# Changing a minibinder against RlpA

The binder covers a surface made mostly of loops and short strands, where aromatic side chains lie among acidic and basic ones. This surface belongs to the probable endolytic peptidoglycan transglycosylase RlpA from Fibrobacter sp.

The target, possibly one domain of the protein, is: MGCAGLNKKISQRQGFNRPQNMQKFYKTKSVKPGEEFKGKASYYGPGFHGKLTASGEVYDQNAMTCAHKTLPFQTKLLVTNLSNQKSVEVVVTDRGPYKDDRILDLSVGAAKKIGLIEAGVAKVSAKIISDK

The starting minibinder, whose 70 residues present two helices to the target, is: QSLAEIAEAYAEAYRANYERIRNDLEIELKKKGKLPSKLSKKEKEELEREIQKILRKIMKEVLKNLLKQQ

The two are predicted to dock like this:
Amino acid sequence: MGCAGLNKKISQRQGFNRPQNMQKFYKTKSVKPGEEFKGKASYYGPGFHGKLTASGEVYDQNAMTCAHKTLPFQTKLLVTNLSNQKSVEVVVTDRGPYKDDRILDLSVGAAKKIGLIEAGVAKVSAKIISDK
Amino acid sequence: QSLAEIAEAYAEAYRANYERIRNDLEIELKKKGKLPSKLSKKEKEELEREIQKILRKIMKEVLKNLLKQQ
């Protein structure tokens, strides 16, 4: 990814297509759109807004994001709360959760969108939309 | 950018991840009826060891991502 020019500097110092090469070296899992998995989800507790996530991005409690143990960062998921069938699209930006059988922690904003706040924990289905 | 900035970002991520891991493990303890304020010294040490196992794995990934931003 270069500046706003098209392939500008591909022949020169732009670490040309190097972002793609670096991704290839550091991407440990490939994901397939349409893949779906189920389990319990919760959401971030108070006090994390503004702190760095494992991806190096800042956690914004109002953005539609989530934490997952192993999915590549920037994977997009359609998360459906199975108790009420509400859904939200989130991006994986962080690692965790690390205890019990929860599979996702949602941002507070995402949890609000699918009515998860009051229950605290709910069974969800997560469908991979893209790894970007 | 500089090593100092990388070190600062790493420390910030360390503290945030530590807090998230500890909160998860404390939730599990509360489900078993063990309040964090009532843990014995031995139980606190065991909790800390478990936190550190998880944290080491996460911080390797954090460091890799911070260096990649260089």
């Amino acid at each position: 990814m270069g500046c706003a020019g098209l392939n500008k500097k591909i022949s020169q110092r732009q670490g040309f297509n190097r972002p793609q090469n670096m991704q290839k070296f550091y991407k440990t899992k490939s994901v397939k759109p349409g893949e779906e998995f189920k389990g319990k989800a919760s959401y971030y507790g108070p006090g994390f807004h503004g702190k760095l996530t494992a991806s190096g991005e800042v956690y914004d409690q109002n953005a539609m994001t989530c934490a997952h143990k192993t999915l590549p960062f920037q994977t997009k998921l359609l998360v459906t709360n199975l108790s009420n069938q509400k859904s939200v699209e989130v991006v994986v930006t962080d690692r965790g959760p690390y205890k019990d059988d929860r599979i996702l922690d949602l941002s507070v904003g995402a949890a609000k969108k699918i009515g998860l706040i009051e229950a605290g924990v709910a069974k969800v289905s997560a469908k991979i939309i893209s790894d970007k | 950018q500089s090593l100092a900035e990388i070190a600062e970002a790493y420390a910030e991520a360390y503290r945030a991840n530590y807090e998230r891991i500890r909160n998860d493990l404390e939730i599990e303890l509360k489900k078993k009826g063990k309040l964090p304020s009532k843990l014995s010294k031995k139980e606190k040490e065991e909790l800390e060891r478990e936190i550190q196992k998880i944290l080491r794995k996460i911080m390797k990934e954090v460091l890799k991502n911070l260096l990649k931003q260089q």

All structures here are computed, and every effect comes from comparing predicted interfaces, with nothing measured. Each mutant is made from the best design so far, called the reference, and judged against it. Its changes carry forward only if it becomes the new reference.

## E19N/R20K

Binder E19 lies against target F48 and pairs with K51. Binder R20 touches target Y44 and F48, forms salt bridges with D94 and D105, and hydrogen-bonds to the R95 backbone. Predicted affinity decreases, and the model cannot place the mutant reliably. Asparagine gives up a charge and lysine offers fewer hydrogen bonds than arginine, so either could contribute.

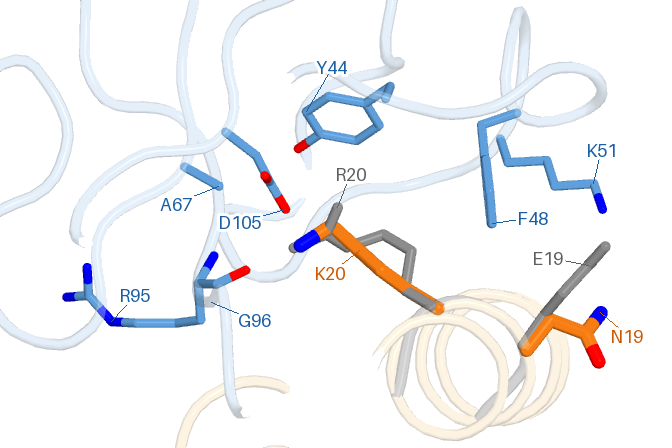
E19N/R20K is overlaid on the reference pose near target Y44, F48, K51 and D105, with old side chains gray, new ones orange and target residues blue. Dashes in these pictures mark polar contacts in a single prediction; the discussion ignores those that don't recur across predictions.

## R20F/I21M

This mutant replaces binder R20, the partner of target D94 and D105, and binder I21, which rests on target Y98. By the model, it is far less likely to bind. No dependable binding arrangement emerges. Phenylalanine might suit the nearby rings, but it cannot pair with the aspartates, a plausible cost.

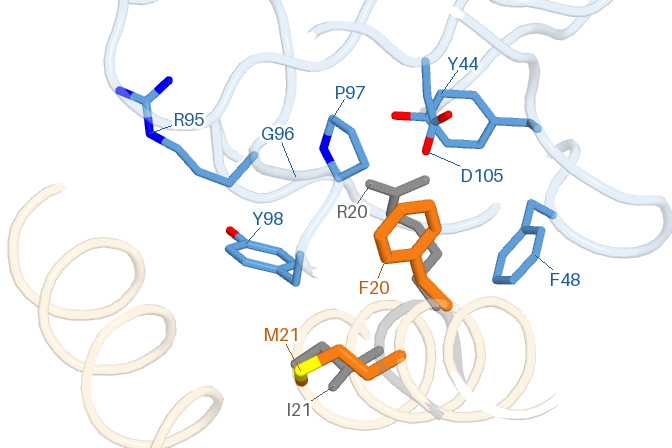
R20F/I21M is laid onto the reference pose beside target Y44, F48, Y98 and D105.

## I21S/L25A/V62K

Binder I21, L25 and V62 contact target Y98, K99 and A54, respectively. Together the changes sharply decrease predicted affinity and leave the binder's position uncertain. Two side chains shrink and the third gains a charge, which probably erodes nonpolar packing along both helices.

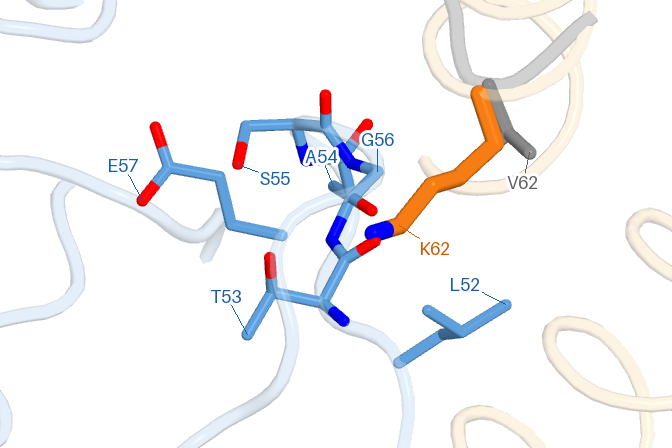
V62K is superimposed on the reference pose near target L52, A54 and E57.

## A16V/K31E/E61K

Binder A16 sits against target K51, binder K31 grazes target D100, and binder E61 touches target F73 while pairing with R95. The model finds binding much less likely and offers no trustworthy pose. Both charge reversals could bring like charges together, and valine may crowd the space that alanine fills.

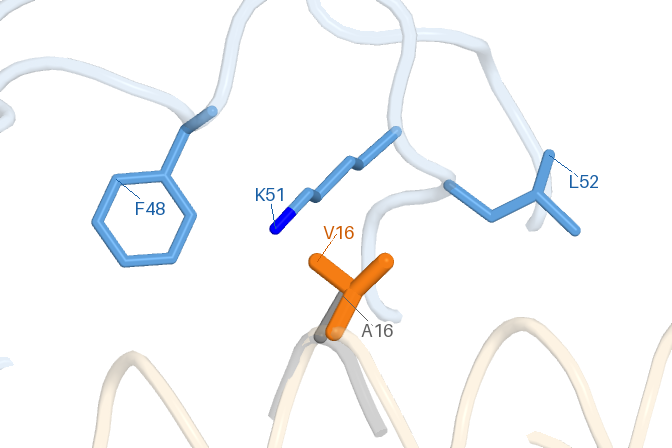
A16V is set in the reference pose beside target F48, K51 and L52.

## R20K/N65K

Binder R20 bridges target D94 and D105, while binder N65 hydrogen-bonds to the backbone of target A54. Predicted affinity falls steeply. The complex is too uncertain to show new contacts. Losing asparagine's short amide may matter, although its effect cannot be separated from that of R20K.

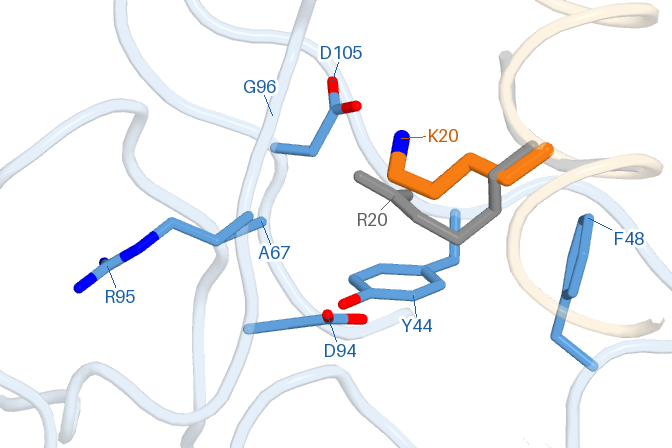
R20K is overlaid on the reference pose among target Y44, F48, D94 and D105.

## N17H/R20K

Binder N17 only brushes target A54 and D94, whereas binder R20 engages target Y44, F48, D94, R95 and D105. Predicted affinity increases greatly, and this mutant becomes the reference, carrying both changes forward.

In a shifted pose, binder H17 lies against target F48 and T53 and hydrogen-bonds to the L52 backbone. Binder K20 keeps target Y44 and F48 and the D105 salt bridge. Binder E12, A16 and V62 gain contacts with target K51, F48 and L52, respectively, while binder E19 loses its partners and binder E61 eases off target F73.

Histidine offers both a flat packing surface and hydrogen-bonding nitrogens, which seems to suit this site. Since R20K also appears in two mutants that fare worse, N17H is the likelier source of the gain, but it is not tested alone and the pair may work together.

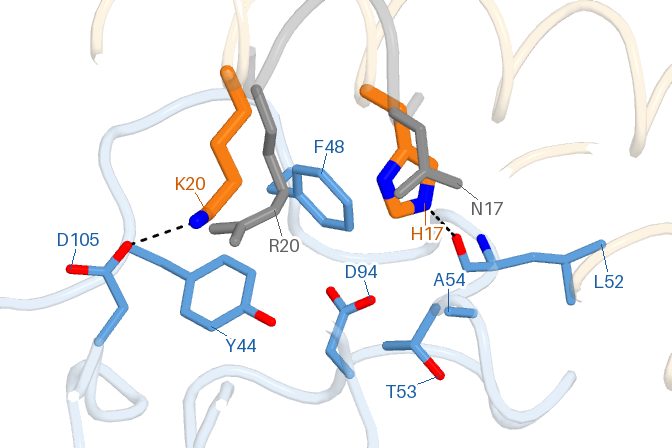
N17H/R20K is shown with target Y44, F48, L52, T53 and D105.

## D24Q/L25Y/E61K

Binder D24 contacts target P97 and Y98, bonds to the Y98 backbone and pairs with R102, though it also lies near the like-charged D105. Binder L25 meets target K99, and binder E61 skims target A54 and F73. Modelled binding becomes far less likely, with no settled placement. Losing the aspartate's polar contacts is one possible cause, and tyrosine's bulk is another.

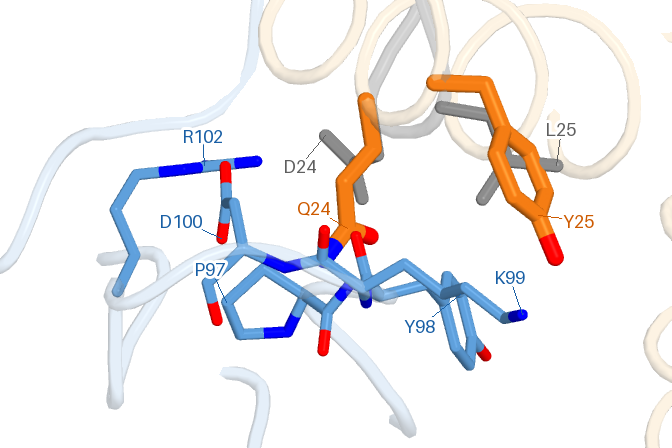
D24Q/L25Y is laid onto the reference pose near target P97, Y98, K99 and R102.

## A13V/H17D/E28Q

Binder A13 touches target L52, binder H17 engages target F48, T53 and the L52 backbone, and binder E28 lies along target K99 and D100. A large decrease in predicted affinity follows, and the pose is unresolved. Aspartate removes the ring and may put a negative charge near target D94, though the other changes could share the blame.

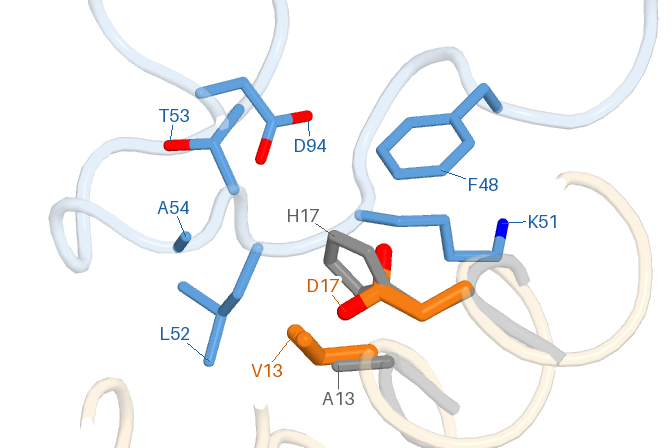
A13V and H17D are set in the reference pose by target F48, L52, T53 and D94.

## H17F/E50M/V62I

Binder H17 bonds to the backbone of target L52, a residue that binder V62 also touches. Binder E50 hardly reaches target K99. This mutant is much less likely to bind, by the model, and has no reliable pose. Phenylalanine keeps a ring but cannot make the hydrogen bond, suggesting that a ring alone may not suffice.

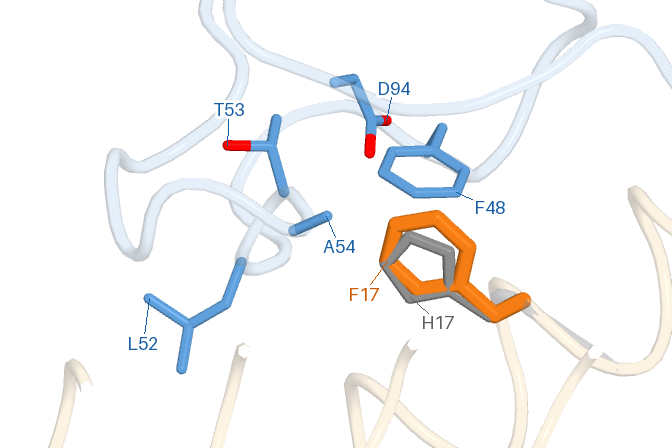
H17F is superimposed on the reference pose near target F48, L52 and T53.

## K20L/K31R

Binder K20 rests on target Y44 and F48 and pairs with D105, while binder K31 pairs with target D101. Predicted affinity drops heavily, and the new contacts cannot be read with confidence. Because K31R preserves its charge, the lost charge at position 20 is the stronger suspect.

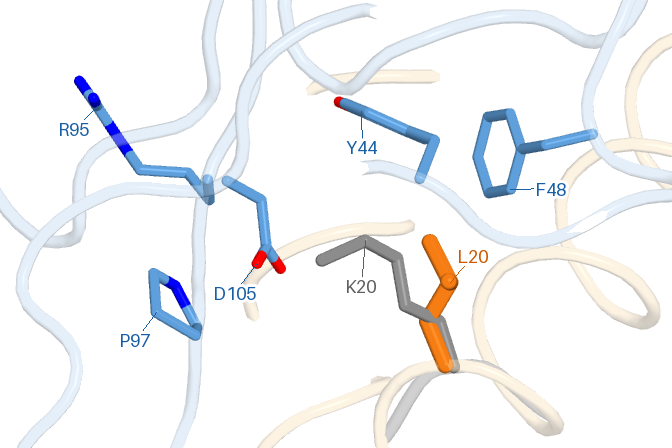
K20L is overlaid on the reference pose beside target Y44, F48 and D105.

## E12Q/E61G

Binder E12 leans on target K51, and binder E61 lightly touches target A54 and F73. The model makes this mutant far less likely to bind. Binder Q12 and G61 only graze target K51 and A54, respectively. Binder I58 also loses target R95, and binder Q69 loses its bond to the target G56 backbone. Glycine may loosen the second helix, while glutamine may weaken attraction to the target lysine.

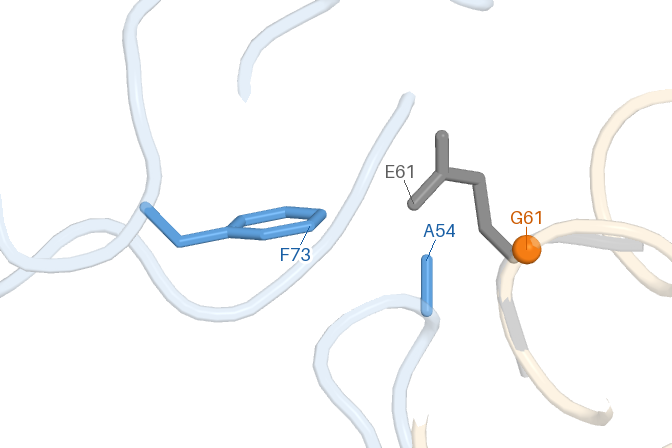
E61G is shown beside target A54 and F73.

## E12K/E28L/I54L

Binder E12 contacts target K51, binder E28 meets target K99 and D100, and binder I54 sits on target Y98. Predicted affinity decreases greatly, leaving no credible pose. Both glutamates neighbor target lysines, so reversing one charge and removing the other may cost attraction. Leucine could also fit the tyrosine differently.

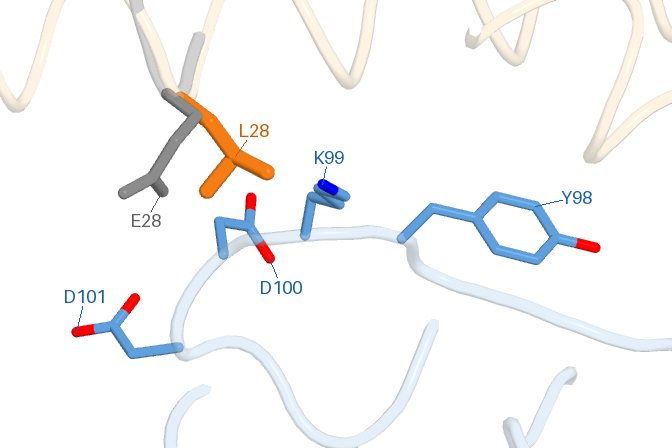
E28L is set in the reference pose near target K99, D100 and D101.

## E12Y/K20Y/I21W

Binder E12 touches target K51, binder K20 engages target Y44, F48 and D105, and binder I21 meets target Y98. With aromatics at all three positions, binding is much less likely in the model, and placement is uncertain. The salt bridge cannot survive, and the large rings may overfill this face of the helix.

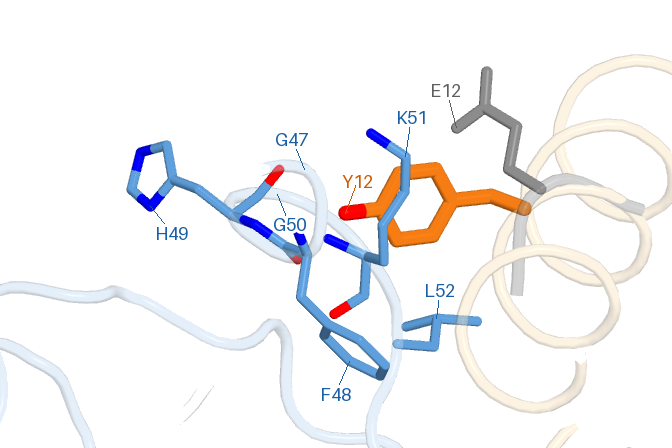
E12Y is laid onto the reference pose near target F48, K51 and L52.

## K31Q/E61I/Q69L

Binder K31 pairs with target D101, binder E61 brushes target A54 and F73, and binder Q69 bonds to the target G56 backbone. Predicted affinity decreases. Binder I61 now nestles against target Y26, A54 and F73, but binder Q31 and L69 make only glancing contact. The added packing apparently fails to repay the lost polar interactions.

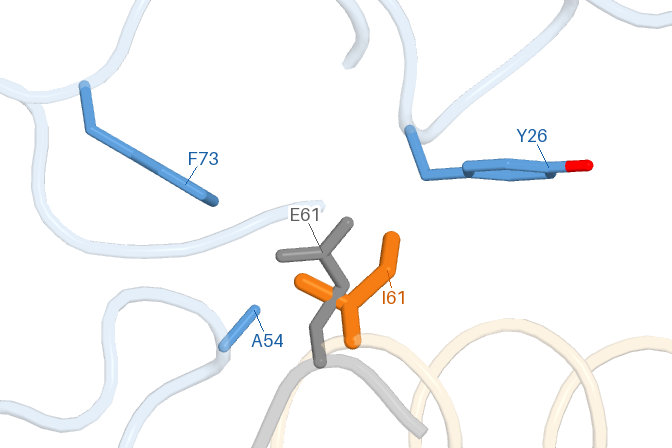
E61I is shown with target Y26, A54 and F73.

## E28R/E50Y/I58T

Binder E28 lies against target K99 and D100, binder E50 grazes that same lysine, and binder I58 contacts target R95 and Y98. The computed likelihood of binding falls sharply, without a dependable pose. Arginine could repel target K99, and the smaller, polar threonine probably covers target Y98 less well.

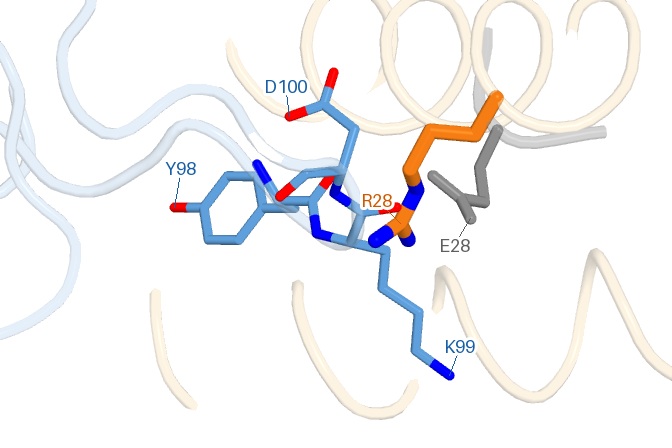
E28R is overlaid on the reference pose by target Y98, K99 and D100.

## I27F/K30R/E50K

Binder I27 just reaches target D100 and R102, binder K30 has no consistent partner, and binder E50 skims target K99. By the model, this mutant is more likely to bind, and it becomes the reference with all three changes.

The pose shifts, and binder F27 settles against target K99. Binder A9 gains target L52, while binder K31 loses its salt bridge to target D101. A ring lying along lysine's hydrocarbon stem could explain the gain. Binder R30 and K50 make no lasting target contact, but indirect contributions remain possible.

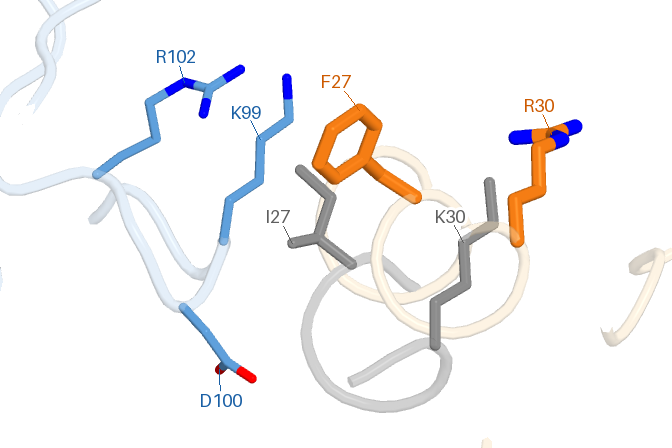
I27F and K30R are shown with target K99, D100 and R102.

## F27K/E28K

Binder F27 and E28 both touch target K99. The glutamate also bonds to the target D100 backbone, despite the nearby negative charges of D100 and D101. Predicted affinity decreases steeply. The binder adopts a different pose in which neither new lysine holds a target contact. Lost packing and repulsion from target K99 are plausible reasons.

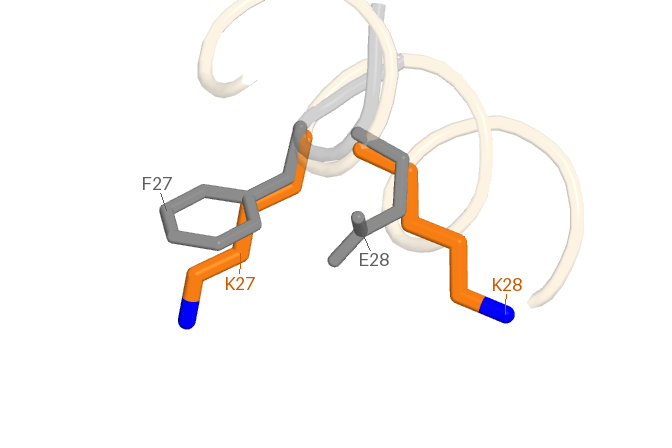
F27K/E28K is shown with the old binder laid onto the new pose and no target residue close enough to draw.

## H17N/V62E/N65E

Binder H17 engages target F48, T53 and L52, binder V62 touches target L52 and A54, and binder N65 bonds to the backbones of target A54 and S55. Binding is predicted to be far less likely, and no clear arrangement emerges. Restoring asparagine removes the ring, while the glutamates probably suit the nonpolar patch and its backbone poorly.

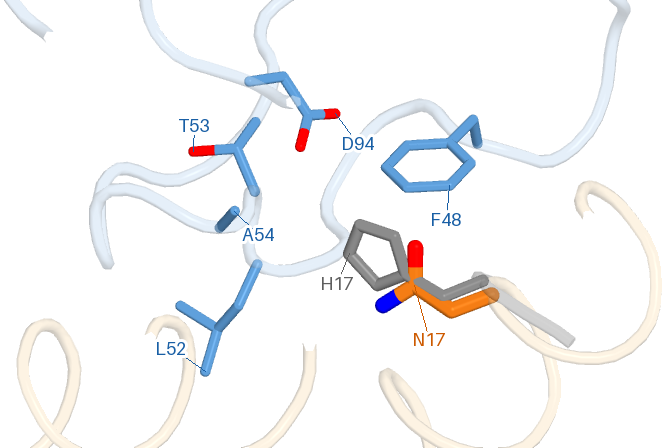
H17N is superimposed on the reference pose near target F48, L52 and T53.

## Y10D/A16R/E61L

Binder Y10 has no regular target contact, binder A16 fits against target F48 and K51, and binder E61 rests on target A54 and F73. Predicted affinity is much lower, and the pose is unreliable. Arginine may be too large here and may repel target K51. The contacts do not explain any effect of Y10D.

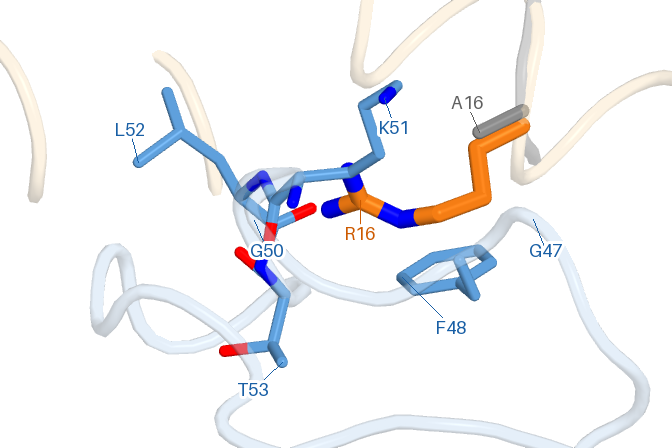
A16R is laid onto the reference pose beside target F48, K51 and L52.

## What this target wants from a binder

The best design overall carries N17H/R20K/I27F/K30R/E50K and is far more likely to bind than the start, by the model, with a confidently predicted interface.

Its sequence is: QSLAEIAEAYAEAYRAHYEKIRNDLEFELRKKGKLPSKLSKKEKEELERKIQKILRKIMKEVLKNLLKQQ

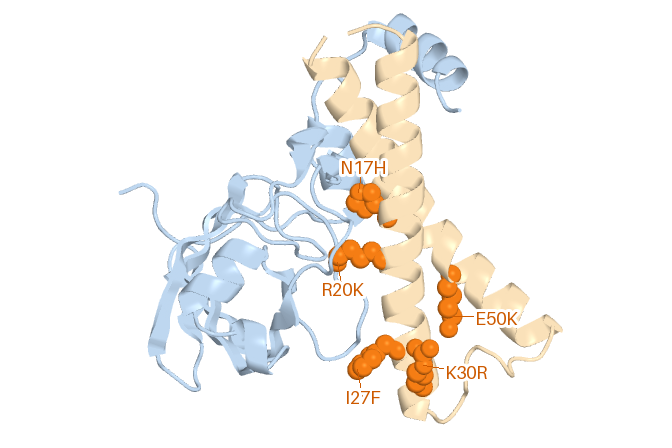
The whole complex shows the target in pale blue, the binder in pale orange and side chains that differ from the start as orange spheres.

Because every mutant combines changes, the preferences at single positions are inferences. On the binder's first helix, the predictions favor histidine at 17, packing against target F48 while bonding to the L52 backbone, together with lysine at 20, reaching past target Y44 and F48 to D105. Alanines at binder positions 9, 13 and 16 appear to let the helix lie close to target K51 and L52, with glutamate at binder position 12 beside the lysine.

Around target Y98, the predictions favor medium-sized nonpolar side chains, supplied by binder I21, I54 and I58. The same loop takes backbone hydrogen bonds from binder D24 and E28, and binder F27 covers target K99. On the second helix, nonpolar binder V62 and L66 meet target L52, and the amides of binder N65 and Q69 bond to the target backbone from A54 to G56. Glutamate remains the favored choice at binder position 61, although its replacements are never tested alone.

The predictions disfavor mutants that remove the positive charge at binder position 20, replace histidine at 17, enlarge the alanines at 13 or 16, or put glycine at 61. They also argue against positive charges at binder positions 12, 16 and 28, which face target lysines, against either charge at 62, and against giving up hydrogen bonds to the target backbone.